# Antibody Fv variants against a halobacterial ArsR-type protein

The target is an HTH arsR-type domain-containing protein from Halobacteria.

Target sequence: MAAETAHTTPDPDEKDLEQYVDQRLFNDSMGTLADHTARKAALGDERRYAILFLLWEREEVARKELAAAIDDDSFDLSHHLGELVDVGLVARVGAPEDGDGRQTFYKITHLGCQEVDADFRNITGSDPSQ

Starting Fv, numbered sequentially along each chain: VH: QVQLQESGPGLVKPSETLSLTCTVSGFSVNILLWHWVRQAPGKGLEWLGVIFSNLFKLYNTPFTSRLTISVDTSKNQFSLKLSSVTAADTAVYYCARSVRGAFDHWGQGTLVTVSS VL: EIVLTQSPDFQSVTPKEKVTITCRASQSVGKSLHWYQQKPDQSPKLLIKHASTLESGIPSRFSGSGSGTDFTLTINSLEAEDAATYYCQQGYGAHPTFGQGTKLEIK

All structures and binding effects here are computed, and none has been tested experimentally.

## 1. Light-chain p.Ser32Asn

Ser32 in CDR-L1 hydrogen-bonds to target Glu59. The variant's predicted affinity rises above that of the starting Fv, making it the baseline. Asn32 keeps the bond and also rests against Glu59, so the longer amide probably fits the glutamate better. Light-chain Gly91 gains a backbone hydrogen bond to target Arg58.

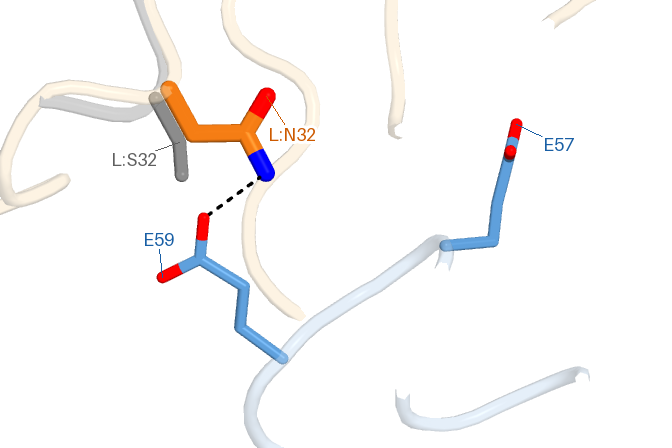
Light-chain p.Ser32Asn, with the old side chain gray, the new one orange, and target Glu57 and Glu59 blue. Here and below, any dashes link polar atoms that lie close in one sampled model; the text follows the consensus of the predictions, so the two can differ.

## 2. Heavy-chain p.Ile31Tyr/light-chain p.Gly91Glu

Heavy-chain Ile31 grazes target Ile123 and Thr124, while the light-chain Gly91 backbone bonds to target Arg58. Calculations indicate that the pair strongly disfavors complex formation, and it is dropped. No reliable structure emerges. Crowding or repulsion near target Glu57 is plausible, but either mutation could be responsible.

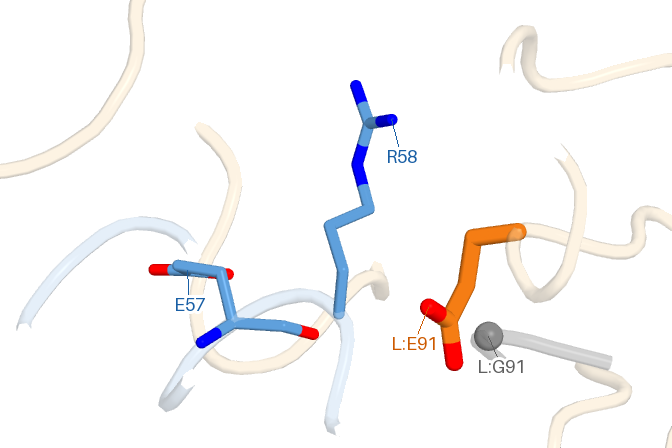
Light-chain p.Gly91Glu with target Glu57 and Arg58.

## 3. Heavy-chain p.Gly101Asn

Gly101 in CDR-H3 hydrogen-bonds through its backbone to target Glu57. With asparagine, the modeled hold on the target loosens sharply, so glycine stays. The binding geometry becomes uncertain. Such a close backbone approach may leave no room for a side chain.

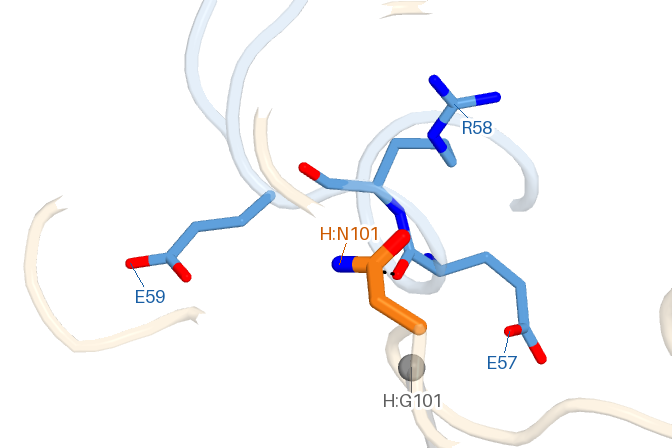
Heavy-chain p.Gly101Asn with target Glu57, Arg58 and Glu59.

## 4. Heavy-chain p.Leu33Ile

Leu33 in CDR-H1 lies against target Phe53 and Glu57. The variant is predicted to bind far less strongly and is discarded. Ile33 keeps both partners, but heavy-chain Phe52 and Leu55 lose target Ala50, and Leu55 also loses target Glu46. Branching near the backbone may displace the neighboring CDR-H2, a cost that new contacts elsewhere apparently do not repay.

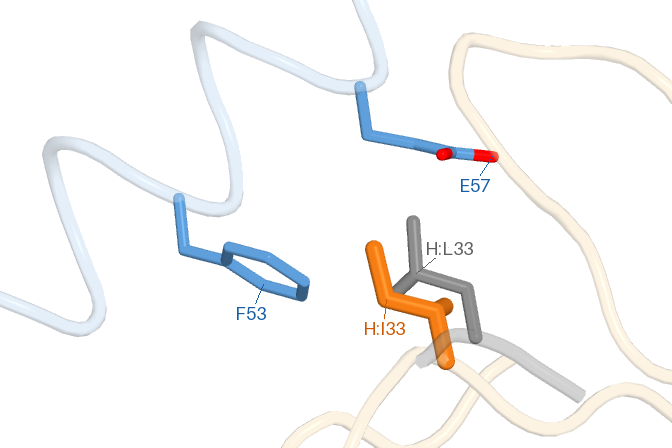
Heavy-chain p.Leu33Ile with target Phe53 and Glu57.

## 5. Heavy-chain p.Ser98Glu

Ser98 in CDR-H3 hydrogen-bonds to target Glu57. Between baseline and variant, the better predicted binder is the baseline, by far. The complex cannot be modeled with confidence, probably because a small hydrogen-bond donor gives way to a larger acid facing another acid.

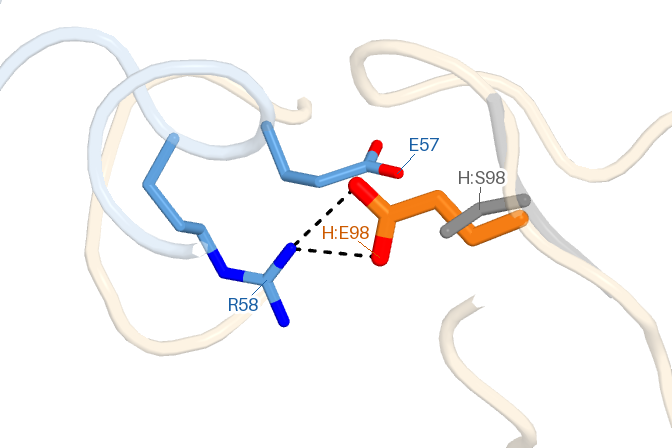
Heavy-chain p.Ser98Glu with target Glu57 and Arg58.

## 6. Heavy-chain p.Phe52Leu/p.Val99Leu

Phe52 in CDR-H2 covers target Ala50 and Phe53, and Val99 in CDR-H3 meets target Phe120. Carrying both mutations, the Fv has impaired predicted binding, so neither is kept. Leu99 adds target Trp56, but Leu52 only skims its partners. Lost aromatic packing is the likelier cause, although the mutations are not tested separately.

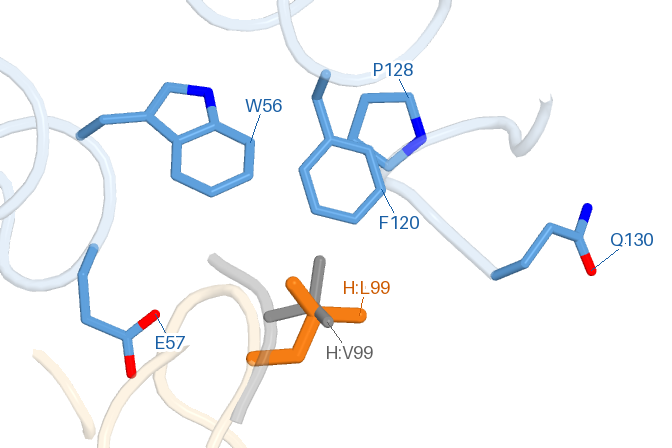
Heavy-chain p.Val99Leu with target Trp56, Phe120 and Pro128.

## 7. Heavy-chain p.Gly101Arg/light-chain p.Glu55Arg

Heavy-chain Gly101 bonds to target Glu57, and Glu55 in CDR-L2 brushes target Gln130. Computed affinity sinks far below the baseline, which stands. There is no dependable structure to inspect. The result fits a need for glycine at heavy-chain 101, even over a residue that could attract glutamate, though the light-chain mutation may contribute.

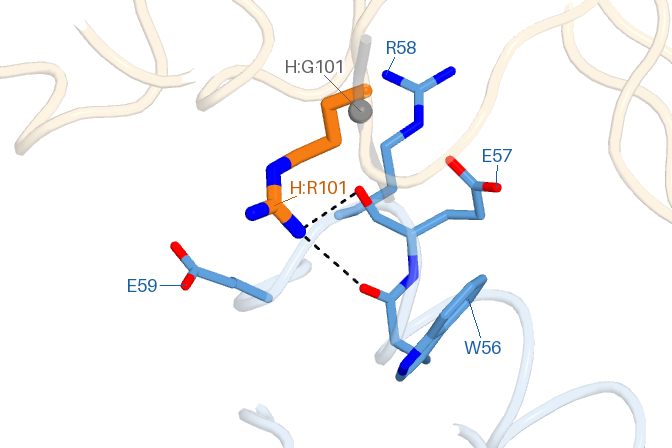
Heavy-chain p.Gly101Arg with target Trp56 through Glu59.

## 8. Heavy-chain p.Leu58Lys

Leu58 in CDR-H2 sits against target Leu54 and Ala69. Calculations indicate that lysine strongly disfavors the complex, so leucine remains. The Fv's placement is unresolved. Burying a charge against these nonpolar residues is probably costly, even with target Glu65 nearby.

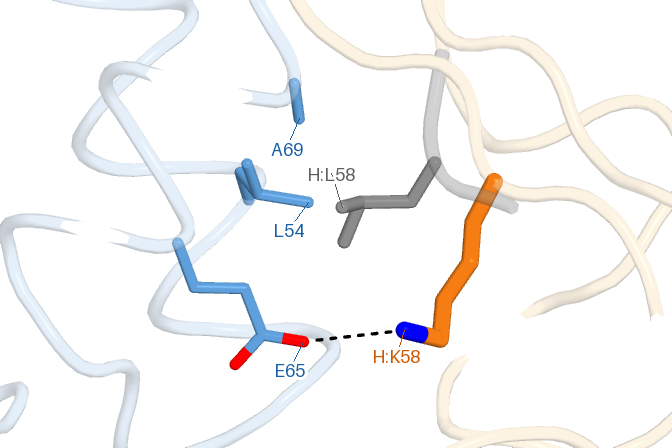
Heavy-chain p.Leu58Lys with target Leu54, Glu65 and Ala69.

## 9. Heavy-chain p.Phe56Ile

Phe56 in CDR-H2 contacts target Ala50, Leu54 and Ala69. With isoleucine, the predicted hold tightens, and this variant becomes the baseline. Ile56 keeps those partners and adds target Ile70, while heavy-chain Ile31 settles against target Ile123. A compact aliphatic side chain seems to suit this hydrophobic patch better than a broad ring.

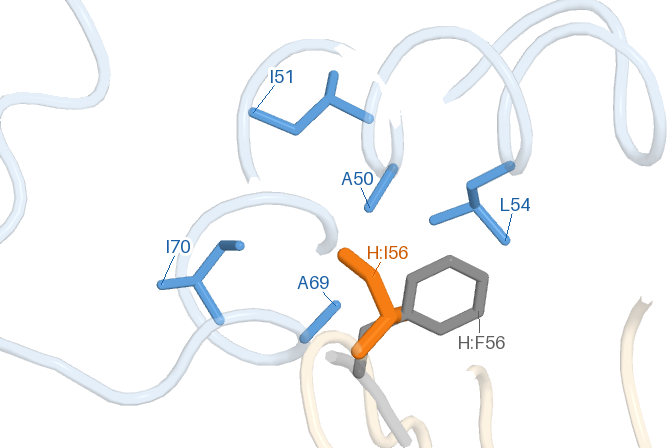
Heavy-chain p.Phe56Ile with target Ala50, Leu54, Ala69 and Ile70.

## 10. Heavy-chain p.Leu32Phe/light-chain p.Gly91Arg

Leu32 in CDR-H1 bridges target Phe53 and Phe120, and light-chain Gly91 now makes only glancing contact with target Glu57 and Arg58. The variant is expected to bind much less strongly and is set aside. It yields no trustworthy complex. Both replacements add bulk, and either could obstruct the fit.

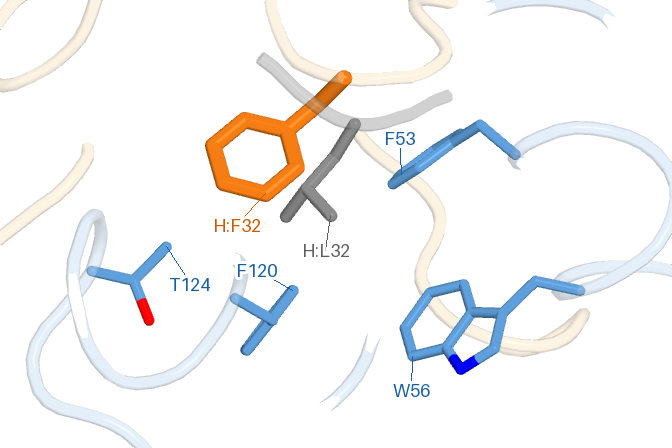
Heavy-chain p.Leu32Phe with target Phe53, Trp56, Phe120 and Thr124.

## 11. Light-chain p.Pro96Leu

Pro96 in CDR-L3 leans on target Arg58. Neither baseline nor variant is clearly the better predicted binder, so proline stays. Leu96 makes the same contact, apparently supplying similar nonpolar surface. Light-chain Gly93 loses a backbone bond to target Glu60, while light-chain Lys49 gains packing against target Gln130.

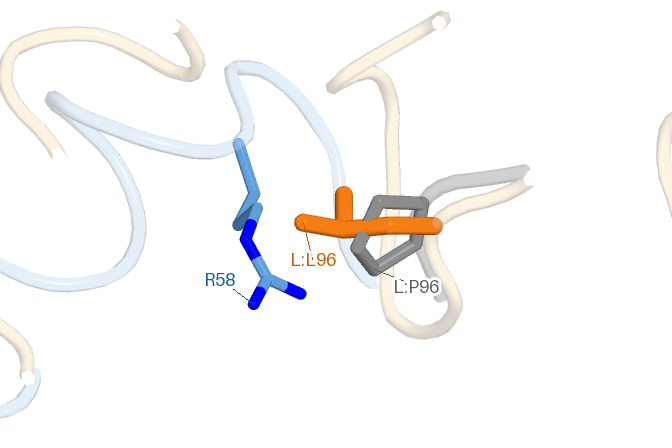
Light-chain p.Pro96Leu with target Arg58.

## 12. Light-chain p.Asn32Arg

In this baseline, Asn32 hydrogen-bonds to target Glu59 and the backbone of target Glu57. Carrying arginine, the Fv is essentially unchanged in predicted binding, and asparagine is retained. Arg32 forms a salt bridge with Glu59 and bonds to the target backbone at Trp56 and Glu57. Desolvating and ordering a long side chain may cancel the benefit.

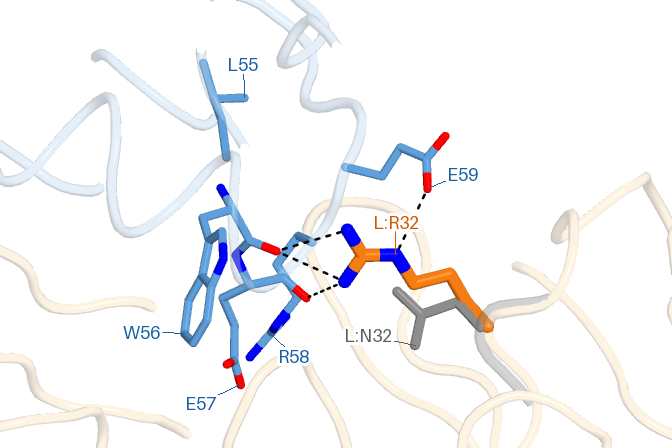
Light-chain p.Asn32Arg with target Trp56, Glu57 and Glu59.

## 13. Heavy-chain p.Leu58Met/light-chain p.Ala94Ser

Heavy-chain Leu58 now contacts target Ala69, and Ala94 in CDR-L3 contacts target Glu65. Predicted affinity stays about level with the baseline, so the pair is not adopted. Both contacts persist, and Met58 also reaches target Leu54. Unlike lysine, methionine keeps the position nonpolar, which probably explains its tolerance.

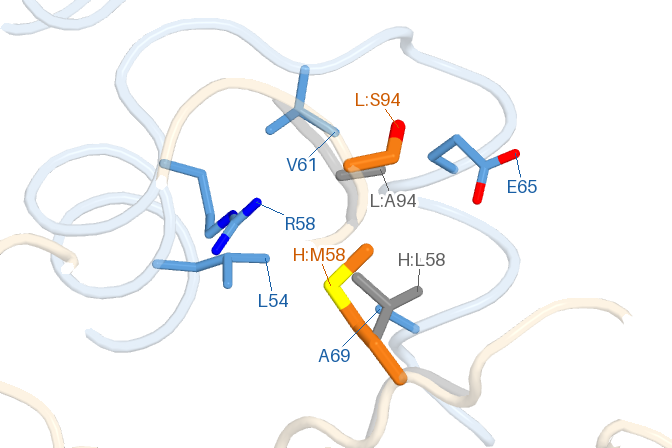
Heavy-chain p.Leu58Met/light-chain p.Ala94Ser with target Leu54, Glu65 and Ala69.

## 14. Light-chain p.Pro96Asp

Pro96 offers target Arg58 an uncharged ring. Calculations indicate that aspartate is roughly neutral toward complex formation, and the baseline stands. Asp96 makes a salt bridge with Arg58, but the backbone bond between light-chain Gly93 and target Glu60 disappears. That loss, or stripping water from the charges, may offset the attraction.

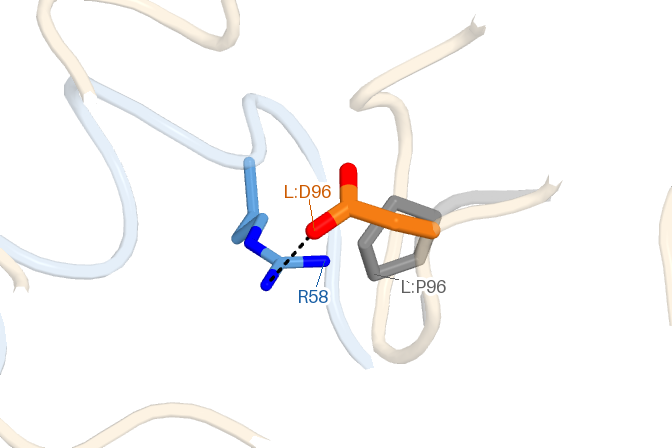
Light-chain p.Pro96Asp with target Arg58.

## 15. Heavy-chain p.Val99Ile

Val99 now touches target Phe120 and Pro128. With isoleucine, the modeled hold is about the same, so valine stays. Ile99 meets the same residues, suggesting that its extra carbon finds little more to bury.

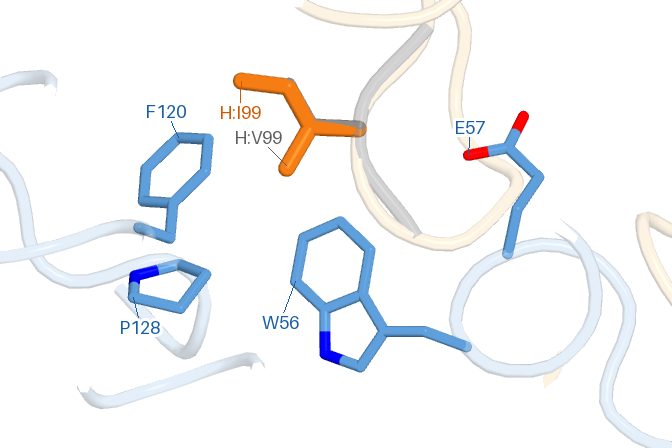
Heavy-chain p.Val99Ile with target Phe120 and Pro128.

## 16. Heavy-chain p.Phe52Tyr

The Phe52 ring lies over target Ala50 and Phe53. The variant is predicted to bind about as strongly as the baseline and is not carried forward. Tyr52 preserves both contacts without adding a hydrogen bond to the target, so the ring is probably what matters.

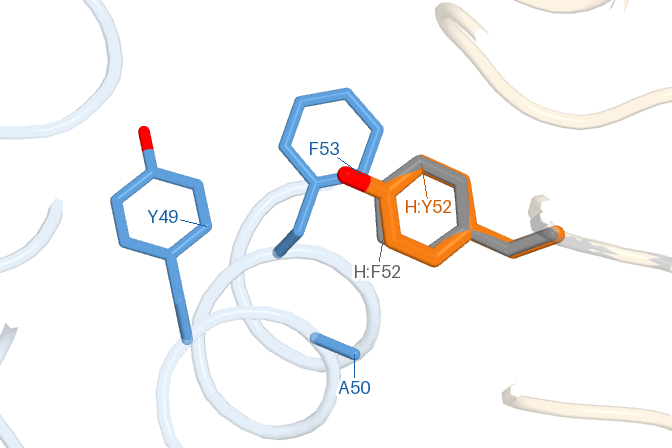
Heavy-chain p.Phe52Tyr with target Tyr49, Ala50 and Phe53.

## 17. Heavy-chain p.Leu33Phe/p.Leu55Ile

Leu33 contacts target Phe53 and Glu57, while Leu55 in CDR-H2 lies along target Glu46, Arg47 and Ala50. Between baseline and variant, the better predicted binder is the variant, and both mutations are kept. The existing contacts survive, and Phe33 adds target Leu54. Broader coverage of the helix may explain the gain, but neither mutation is tested alone.

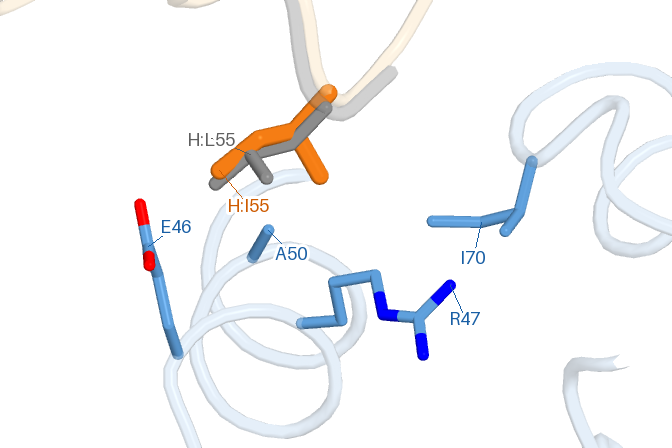
Heavy-chain p.Leu55Ile with target Glu46, Arg47, Ala50 and Ile70.

## What the predictions favor

The best design is variant 17, combining light-chain p.Ser32Asn with heavy-chain p.Leu33Phe/p.Leu55Ile/p.Phe56Ile. Its interface is confidently modeled, and its predicted binding is far better than that of the starting Fv.

Final sequence: VH: QVQLQESGPGLVKPSETLSLTCTVSGFSVNILFWHWVRQAPGKGLEWLGVIFSNIIKLYNTPFTSRLTISVDTSKNQFSLKLSSVTAADTAVYYCARSVRGAFDHWGQGTLVTVSS VL: EIVLTQSPDFQSVTPKEKVTITCRASQSVGKNLHWYQQKPDQSPKLLIKHASTLESGIPSRFSGSGSGTDFTLTINSLEAEDAATYYCQQGYGAHPTFGQGTKLEIK

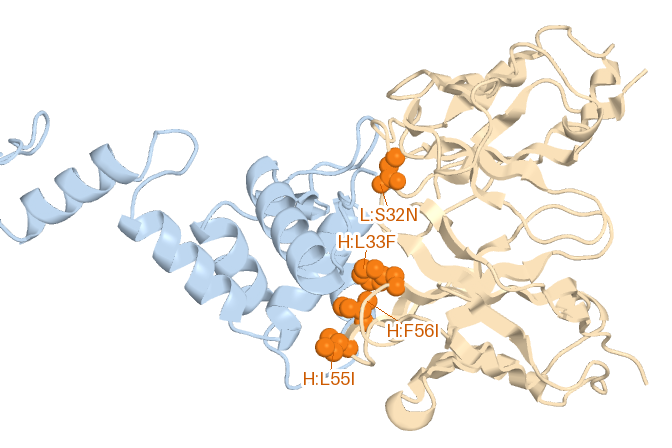
The final complex, with the target pale blue, the Fv pale orange, and side chains that differ from the start as orange spheres.

The predictions favor a hydrophobic heavy-chain surface over target Ala50, Phe53, Leu54, Ala69 and Phe120. That means leucine at 32, an aromatic ring at 52, isoleucine at 56, leucine or methionine at 58, valine or isoleucine at 99, and Phe33 together with Ile55.

Target Glu57 through Glu59 call for closely fitted hydrogen bonds, supplied by small heavy-chain Ser98 and Gly101, the CDR-L3 backbone, and asparagine or arginine at light-chain 32. Light-chain 96 is permissive, and the added salt bridges bring no clear predicted gain.

On the heavy chain, the models argue against isoleucine at 33, lysine at 58, glutamate at 98 and replacing Gly101. Large charged residues at light-chain 91 also look risky, although that evidence comes only from paired mutations.